Researcher: The target is ISG20L2 (UniProt Q9H9L3), with this sequence: PRKMVAIDCEMVGTGPKGHVSSLARCSIVNYNGDVLYDEYILPPCHIVDYRTRWSGIRKQHMVNATPFKIARGQILKILTGKIVVGHAIHNDFKALQYFHPKSLTRDTSHIPPLNRKADCPENATMSLKHLTKKLLNRDIQVGKSGHSSVEDAQATMELYKLVEVEWEEHLARNPP

The starting antibody Fv, numbered sequentially along each chain, is: VH: QVQLVQSGAEVKKPGASVKVSCKASGYTFTDYYMHWVRQAPGQGLEWVGWIDPNSGGTFYAQKFEGRVTMTRDTSISTAYMELSRLRSDDTAVYYCARGDYTYGYEFDLWGRGTLVTVSS VL: QAVLTQPPSVSGAPGQRVTISCTGSSSNIGAGYDVHWYQQLPGTAPKLLIYDNSNRPSGVPDRFSGSKSGTSASLAITGLQAEDEADYYCQSYDYSLEAWVFGGGTQLTVL

In silico complex, binder last:
């Protein structure tokens, strides 16, 4: 059986008016929620908007941050060959400039059985915060100091575990 | 109409540079990656690299690192590929192709190609 | 030297079935990456024929089908027609090269 990890990333604003999302933190946890990777990452271009209210990233975090190219290499070595779970995970992969196989990707924002368990419309895109509160009875992303990517990755893995057997069987019958 | 319109054929000498353009219309330019693929006469397809028009981020095949530069101008929905230090074996048709952002980046829209001939 | 291996040519009579193989390795098809197929008519740009192993874009007839197993993929064409005479390329992603990779192409001749 393939190993499974969960990933979550925090982005800052780069490019004109800070509208481009660039990777500034990445956390990866294993199936049991143990942290395999958690680094602040220095984007290759000028940071225009730290987006601290949501990202939790501040200027001091960038002083000793791992340069993007090095961090990306480290992250990709961890992800290669594994089932990767995330929430709206395409944004994480875009920020990594990385392509993970569809058959090895699990997106908790697009799993109808998970929405059903939360009494949400099956095809709605629900936030991680909402699903975590409804299904795990936990408050994450509390306050205005920004998100914790470790906390979010751990929550994402726990949510996936709620539907893992059903969803893995579904994907085996309906390959992407 | 959804289409990619490429610049015209180029004839260059060895050692020169060429810059090919690819103008997108009929869709949101920044929602898709733009790939470049070349095809030497009588040969198969060879991937050169991609640019994310939204961020300007690029990724090049190892063979072309150091010789290729991909850029874009979002105000005119145009991607560019510049290849420097041209050699005779760079003679090829250069295609731009749109790739979706999701996994399994199939190229669902292609330009008609730009012939670049490198000869003395 | 193409990363994905295809036969250089195949042929068939009108109405018959042909298949085109695409053989990869553990760093591309075998790693779970999808296979896409392109048709290139003489003097034209490639056109997407099959994506994500087996899906047909709108406008592609159902006599074209694709499959993937292990490290290989296959394109099948049934009810072969003269207009199917073209070059066919498979494509996937290779994680060790960090590159989109194509097969060497297969020239289909309709007899």
């Amino acid at each position: 059986p393939r190993k499974m990890v969960a990933i979550d990333c925090e982005m800052v604003g780069t490019g004109p008016k800070g509208h481009v999302s660039s990777l500034a933190r990445c956390s990866i946890v294993n199936y049991n929620g143990d942290v395999l990777y958690d680094e602040y990452i220095l984007p290759p271009c000028h940071i225009v908007d730290y987006r601290t209210r949501w990202s939790g990233i501040r200027k001091q975090h960038m002083v000793n941050a791992t340069p993007f190219k090095i961090a990306r290499g480290q992250i990709l070595k961890i992800l290669t060959g594994k089932i990767v779970v995330g929430h709206a995970i395409h944004n994480d992969f875009k920020a990594l400039q990385y392509f993970h196989p569809k058959s090895l990707t699990r997106d908790t924002s697009h799993i109808p059985p998970l929405n059903r368990k939360a009494d949400c419309p099956e095809n709605a895109t629900m936030s991680l915060k909402h699903l975590t509160k409804k299904l795990l009875n936990r408050d994450i992303q509390v306050g205005k100091s920004g998100h914790s990517s470790v906390e979010d990755a751990q929550a994402t893995m726990e949510l996936y575990k709620l539907v893992e057997v059903e969803w893995e069987e579904h994907l085996a019958r309906n390959p992407p | 109409q959804v289409q990619l319109v490429q610049s015209g054929a180029e004839v260059k000498k060895p050692g020169a540079s060429v810059k090919v353009s690819c103008k997108a219309s009929g869709y949101t330019f920044t929602d898709y990656y733009m790939h470049w693929v070349r095809q030497a006469p009588g040969q198969g397809l060879e991937w050169v690299g991609w640019i994310d028009p939204n961020s300007g981020g690029t990724f090049y095949a190892q063979k072309f690192e150091g010789r290729v530069t991909m850029t874009r101008d979002t105000s005119i929905s145009t991607a560019y590929m510049e290849l420097s230090r041209l050699r005779s074996d760079d003679t090829a048709v250069y295609y731009c192709a749109r790739g979706d952002y999701t996994y399994g980046y199939e190229f669902d829209l292609w330009g008609r190609g730009t012939l670049v001939t490198v000869s003395s | 030297q193409a990363v994905l291996t295809q036969p250089p040519s195949v042929s068939g009579a009108p109405g018959q079935r042909v298949t085109i193989s695409c053989t990869g390795s553990s760093s591309n098809i075998g790693a779970g990456y999808d296979v896409h197929w392109y048709q290139q008519l003489p003097g034209t740009a490639p056109k997407l024929l099959i994506y994500d192993n087996s899906n047909r874009p709108s406008g592609v007839p159902d006599r074209f089908s694709g499959s993937k197993s292990g490290t290989s993929a296959s394109l099948a064409i049934t009810g072969l027609q003269a207009e199917d005479e073209a070059d066919y390329y498979c494509q996937s992603y290779d994680y060790s090269l960090e590159a989109w990779v194509f097969g060497g192409g297969t020239q289909l001749t309709v007899l």

Modeller: Every structure and outcome here is a computed prediction, and none has been checked by experiment.

Researcher: The first candidate combines VL H36->Y and VL Y95->F. VL H36 has no stable contact, while VL Y95 rests against target T80. Does the pair weaken predicted binding?

Modeller: No, predicted binding is about the same, so the starting design remains the incumbent. VL Y36 just grazes target K102, VL F95 still meets target T80, and VH Y103 loses its packing against target F93. The hydroxyl of VL Y95 seems unnecessary for its contact.

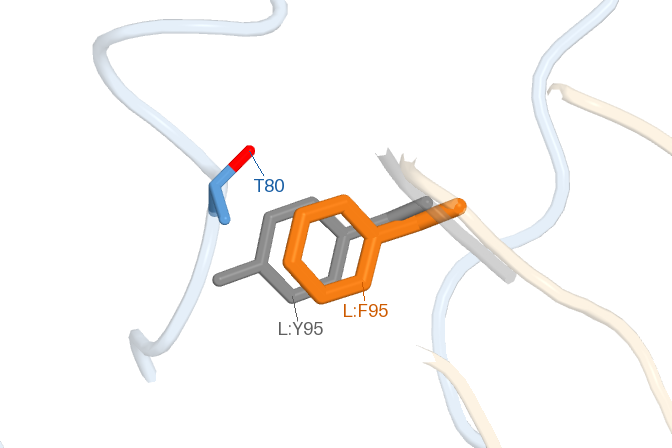
VL Y95->F beside target T80, with the old side chain gray, the new one orange and the target blue. The close-ups each come from a single predicted structure, whose polar contacts are dashed; the discussion ignores those that don't recur across predictions.

Researcher: VH T102, in CDR-H3, makes no lasting contact in the incumbent. Is VH T102->A bad news for binding?

Modeller: Yes, it is predicted to be very bad news, and the substitution is dropped. The complex has no reliable modelled arrangement, so contacts cannot explain the loss. Possibly the loop depends on a polar side chain here.

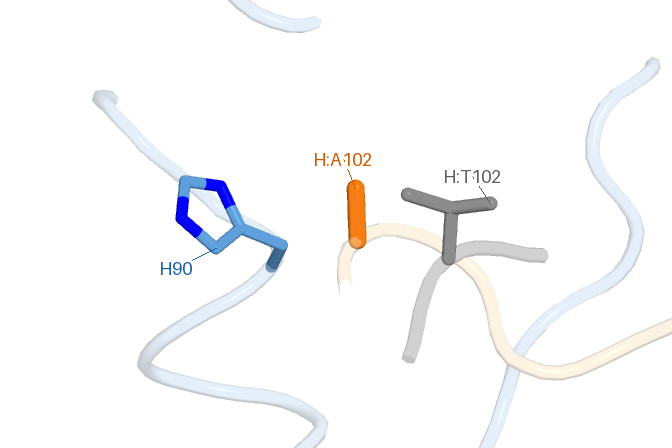
VH T102->A, shown with target H90.

Researcher: VH S55, in CDR-H2, lies against target V20. Does VH S55->W make a better binder?

Modeller: No, a far worse one in the prediction, so serine stays. The antibody cannot be placed on the target with confidence. My inference is that tryptophan is too bulky for a spot where a small serine already reaches the target.

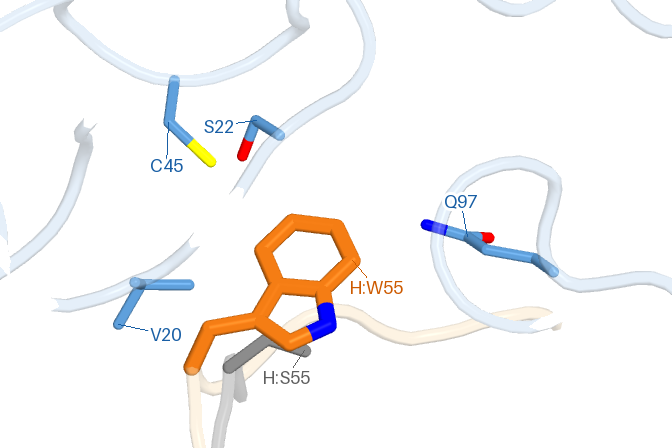
VH S55->W among target V20, S22, C45 and Q97.

Researcher: VH D31, in CDR-H1, has no persistent contact with the target. What does VH D31->N do to binding?

Modeller: It greatly strengthens predicted binding, and this candidate becomes the incumbent. VH N31 has no persistent contact either, and VL D52 stops packing against target K102, so the contacts don't explain the gain. Asparagine removes a negative charge while keeping a similar size, which might act indirectly through electrostatics or loop shape.

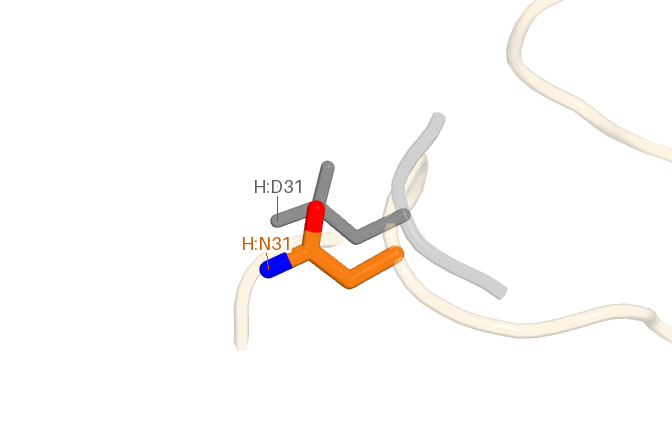
VH D31->N, with no target residue near enough to draw.

Researcher: Characterise the effect of VL H36->Y alone. This CDR-L1 histidine has no stable hold on the target.

Modeller: Neutral: computed binding is essentially unaltered, and the incumbent stands. The tyrosine finds no stable contact either. Elsewhere, VH Y101 gains packing against target F93 and hydrogen bonds to the backbone of target F93 and K94, while VH S55 leaves target V20. These shifts may offset each other.

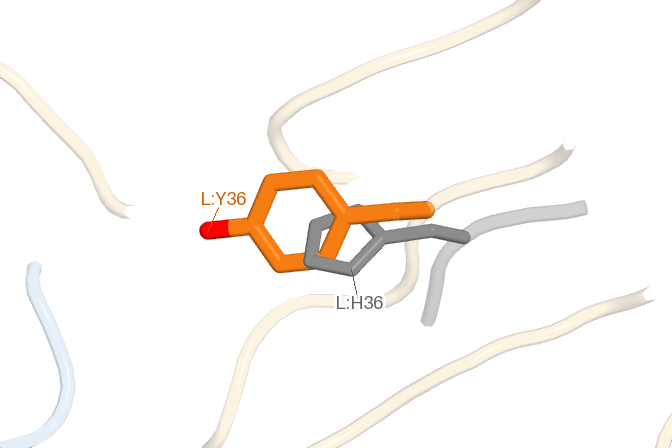
VL H36->Y, with no target residue within drawing distance.

Researcher: VH Y101, in CDR-H3, leans on target K94, and VL Y93, in CDR-L3, on target F99. Do VH Y101->E and VL Y93->V together make a weaker binder?

Modeller: Yes, a much weaker one as modelled, and neither is kept. Neither new residue holds a contact, and the interface rearranges. VH T102 loses target H90 and VL Y33 loses its packing against target F99, while VH F59, Y103 and Y105 gain packing against target R72, F99 and K102, respectively. Removing broad aromatic surfaces is a likely cause, but the blame cannot be divided between the substitutions.

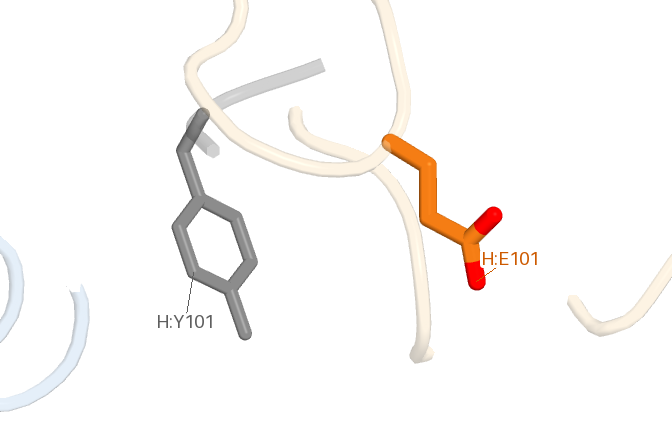
VH Y101->E, with the old binder overlaid on the new pose and no target residue close enough to draw.

Researcher: VL D34, in CDR-L1, only brushes target K102. Is VL D34->E bad news for binding?

Modeller: No, it's good news: predicted binding improves, and the substitution joins VH N31 in the incumbent. VL E34 packs against target K102 and hydrogen-bonds to the backbone of target K102 and S103. VH Y103 also gains a backbone hydrogen bond to target K102. The charge is unchanged, so the likely benefit is reach: an extra methylene brings the carboxylate up to this target loop.

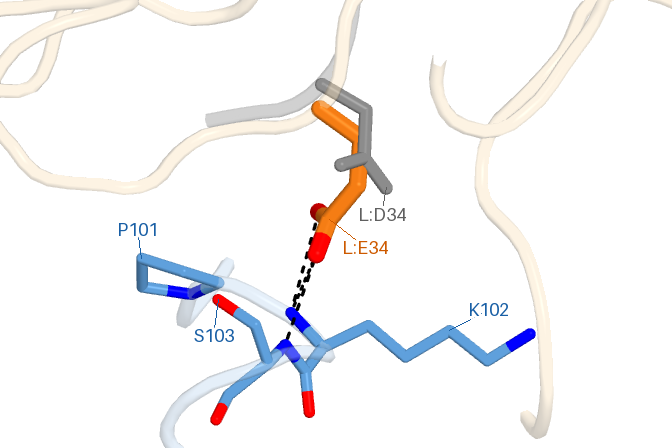
VL D34->E beside target P101, K102 and S103.

Researcher: In this incumbent, VH T102 sits against target H90, and VL Y95, in CDR-L3, against target T80. Do VH T102->S and VL Y95->I make a better binder?

Modeller: No, predicted binding is hardly different, so the incumbent stays. VH S102 still packs against target H90 and adds a backbone hydrogen bond to it, while VL I95 touches target T80 and Y98. VH Y101 gains a backbone hydrogen bond to target H90 and packing against target Y98, but VL G32 loses its backbone bond to target S103. Serine retains threonine's hydroxyl, which may be why it is tolerated in this pair.

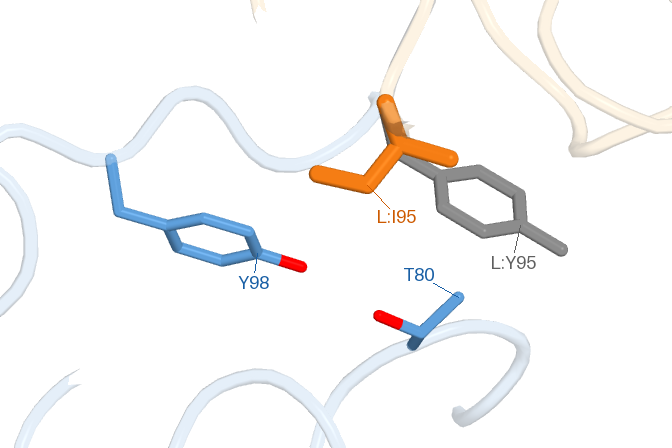
VL Y95->I with target T80 and Y98.

Researcher: VL N55, in CDR-L2, makes glancing contact with target P176. What does VL N55->K do to binding?

Modeller: Nothing notable; computed binding holds steady, and asparagine is retained. VL K55 hydrogen-bonds to the backbone of target P176 but brings its positive charge near target K102, so repulsion may cancel the benefit. At target H90, VH Y101 gains packing and VH T102 a backbone hydrogen bond, while VH Y33 slips off target K94.

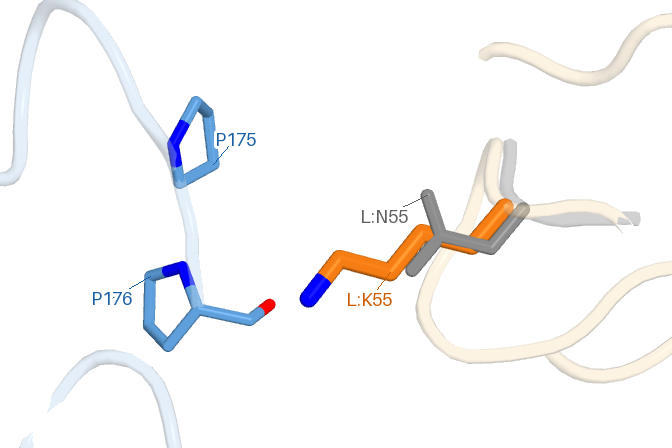
VL N55->K near target P175 and P176.

Researcher: Characterise the effect of VL Y95->I by itself, replacing the ring that rests against target T80.

Modeller: Neutral: modelled binding is about the same, and the incumbent is unchanged. VL I95 keeps target T80 and also reaches target Y98. VH Y101 gains packing against target H90, and VL E34 a hydrogen bond to target S103. A branched hydrophobic side chain apparently serves this patch about as well as a ring.

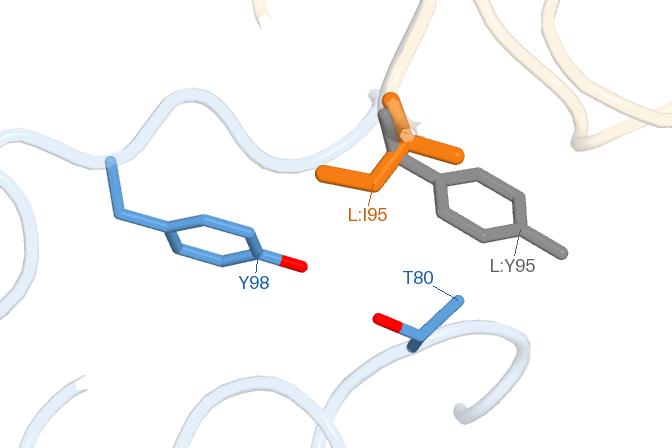
VL Y95->I as a lone substitution, with target T80 and Y98.

Researcher: Back to VH T102, which lies against target H90. Does VH T102->H make a weaker binder?

Modeller: No, predicted binding is practically unchanged, and threonine stays. VH H102 packs against target H90 and hydrogen-bonds to it, and VL E34 gains a hydrogen bond to target S103. Threonine, serine and histidine all offer polar groups that alanine lacks, suggesting that polarity matters more than size. Alanine appears only in the starting background, however, so the comparison is imperfect.

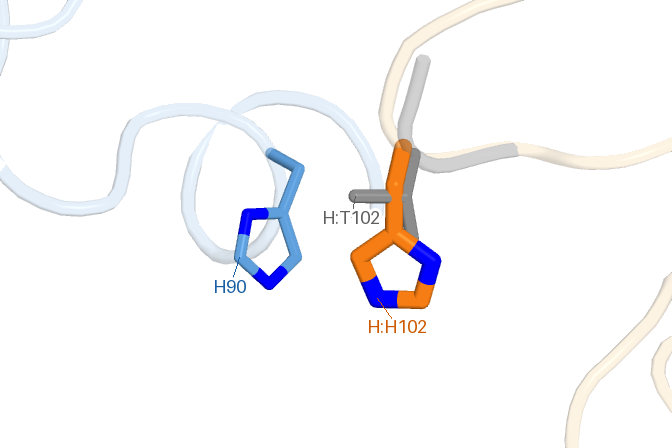
VH T102->H next to target H90.

Researcher: VL G32, in CDR-L1, makes a backbone hydrogen bond to target S103, and VL Y95 touches target T80. Is VL G32->A with VL Y95->I bad news for binding?

Modeller: No, it's mildly good news: predicted binding improves slightly, and both enter the incumbent. VL A32 trades the hydrogen bond for packing against target P101 and L104, and VL I95 meets target Y98 instead of T80. Since the isoleucine alone is neutral, the small gain probably comes from the alanine or from the pairing. Its methyl group plausibly suits those nonpolar neighbours.

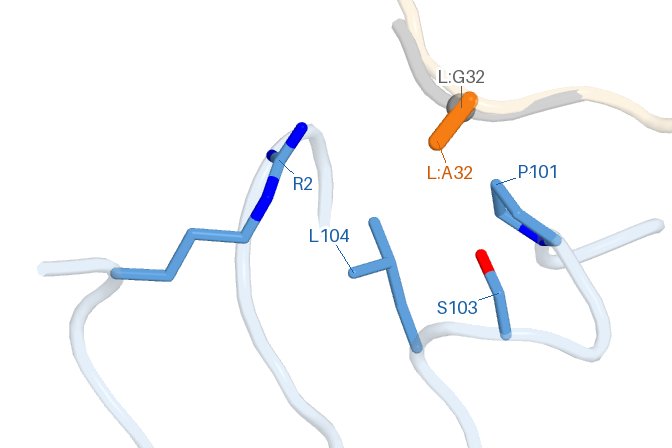
VL G32->A amid target R2, P101, S103 and L104.

Researcher: VL E98, in CDR-L3, forms a salt bridge with target R72. Does VL E98->Q make a better binder?

Modeller: No, it is predicted to bind much the same, so glutamate remains. VL Q98 hydrogen-bonds to target R72, VH F59 gains packing against that arginine, and VL N55 gains a hydrogen bond to the backbone of target P176. A neutral polar partner seems sufficient here, perhaps helped by those added contacts.

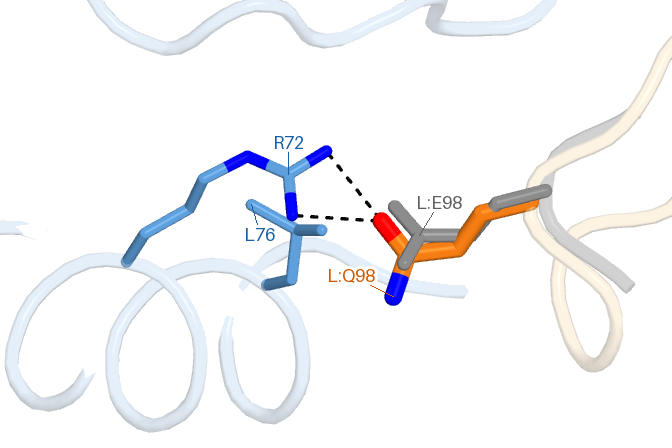
VL E98->Q with target R72 and L76.

Researcher: VH Y33, in CDR-H1, packs against target K94 and F99, while VH F59, in CDR-H2, skims target R72 and Q97. What do VH Y33->E and VH F59->A do to binding?

Modeller: They sharply weaken predicted binding, and both are discarded. VH E33 packs against target K94 and forms a salt bridge with it but no longer reaches target F99, and VH A59 has no stable contact. VH D52, Y101 and Y105 gain packing against target K94, Y98 and H100, respectively, while VH S55 loses target V20 and VL I95 loses target Y98. The salt bridge apparently cannot make up for the missing rings, though either substitution could be responsible.

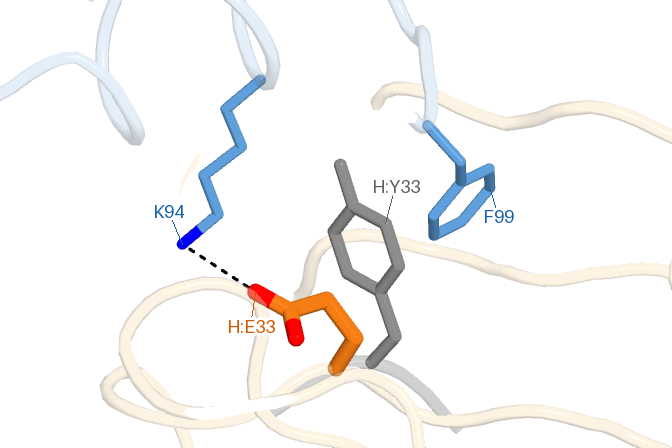
VH Y33->E beside target K94 and F99.

Researcher: Which design is best overall?

Modeller: The incumbent carrying VH D31->N, VL G32->A, VL D34->E and VL Y95->I. It is predicted to bind far better than the starting design, and its interface is modelled with confidence.

Its sequence is: VH: QVQLVQSGAEVKKPGASVKVSCKASGYTFTNYYMHWVRQAPGQGLEWVGWIDPNSGGTFYAQKFEGRVTMTRDTSISTAYMELSRLRSDDTAVYYCARGDYTYGYEFDLWGRGTLVTVSS VL: QAVLTQPPSVSGAPGQRVTISCTGSSSNIGAAYEVHWYQQLPGTAPKLLIYDNSNRPSGVPDRFSGSKSGTSASLAITGLQAEDEADYYCQSYDISLEAWVFGGGTQLTVL

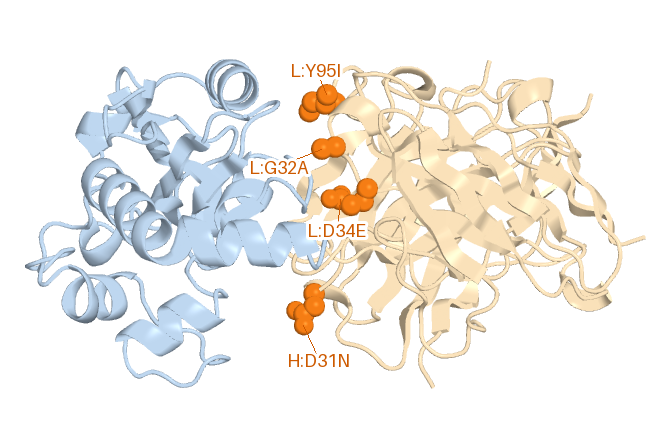
The whole final complex, with the target pale blue, the binder pale orange and the side chains that differ from the start as orange spheres.

Researcher: What does this target want from a binder?

Modeller: The predictions favour aromatic side chains around target F99, supplied by VH Y33, W50, Y101 and Y105 and by VL Y33, Y93 and W100. Along the adjoining loop, target P101 to L104, they favour a glutamate at VL 34 that reaches the backbone and, more tentatively, a small nonpolar residue at VL 32.

Acidic residues meet the target's positive charges: VH D52 pairs with target K94, VL D52 with target K102, and VL E98 with target R72, where glutamine also serves. The predictions also favour asparagine over aspartate at VH 31, for unclear reasons, a small residue at VH 55 and probably a polar one at VH 102. VL 95 accepts either aromatic or branched hydrophobic side chains.

They argue against tryptophan at VH 55, alanine at VH 102, and stripping the rings from VH Y101 with VL Y93 or from VH Y33 with VH F59, even when a salt bridge forms in exchange.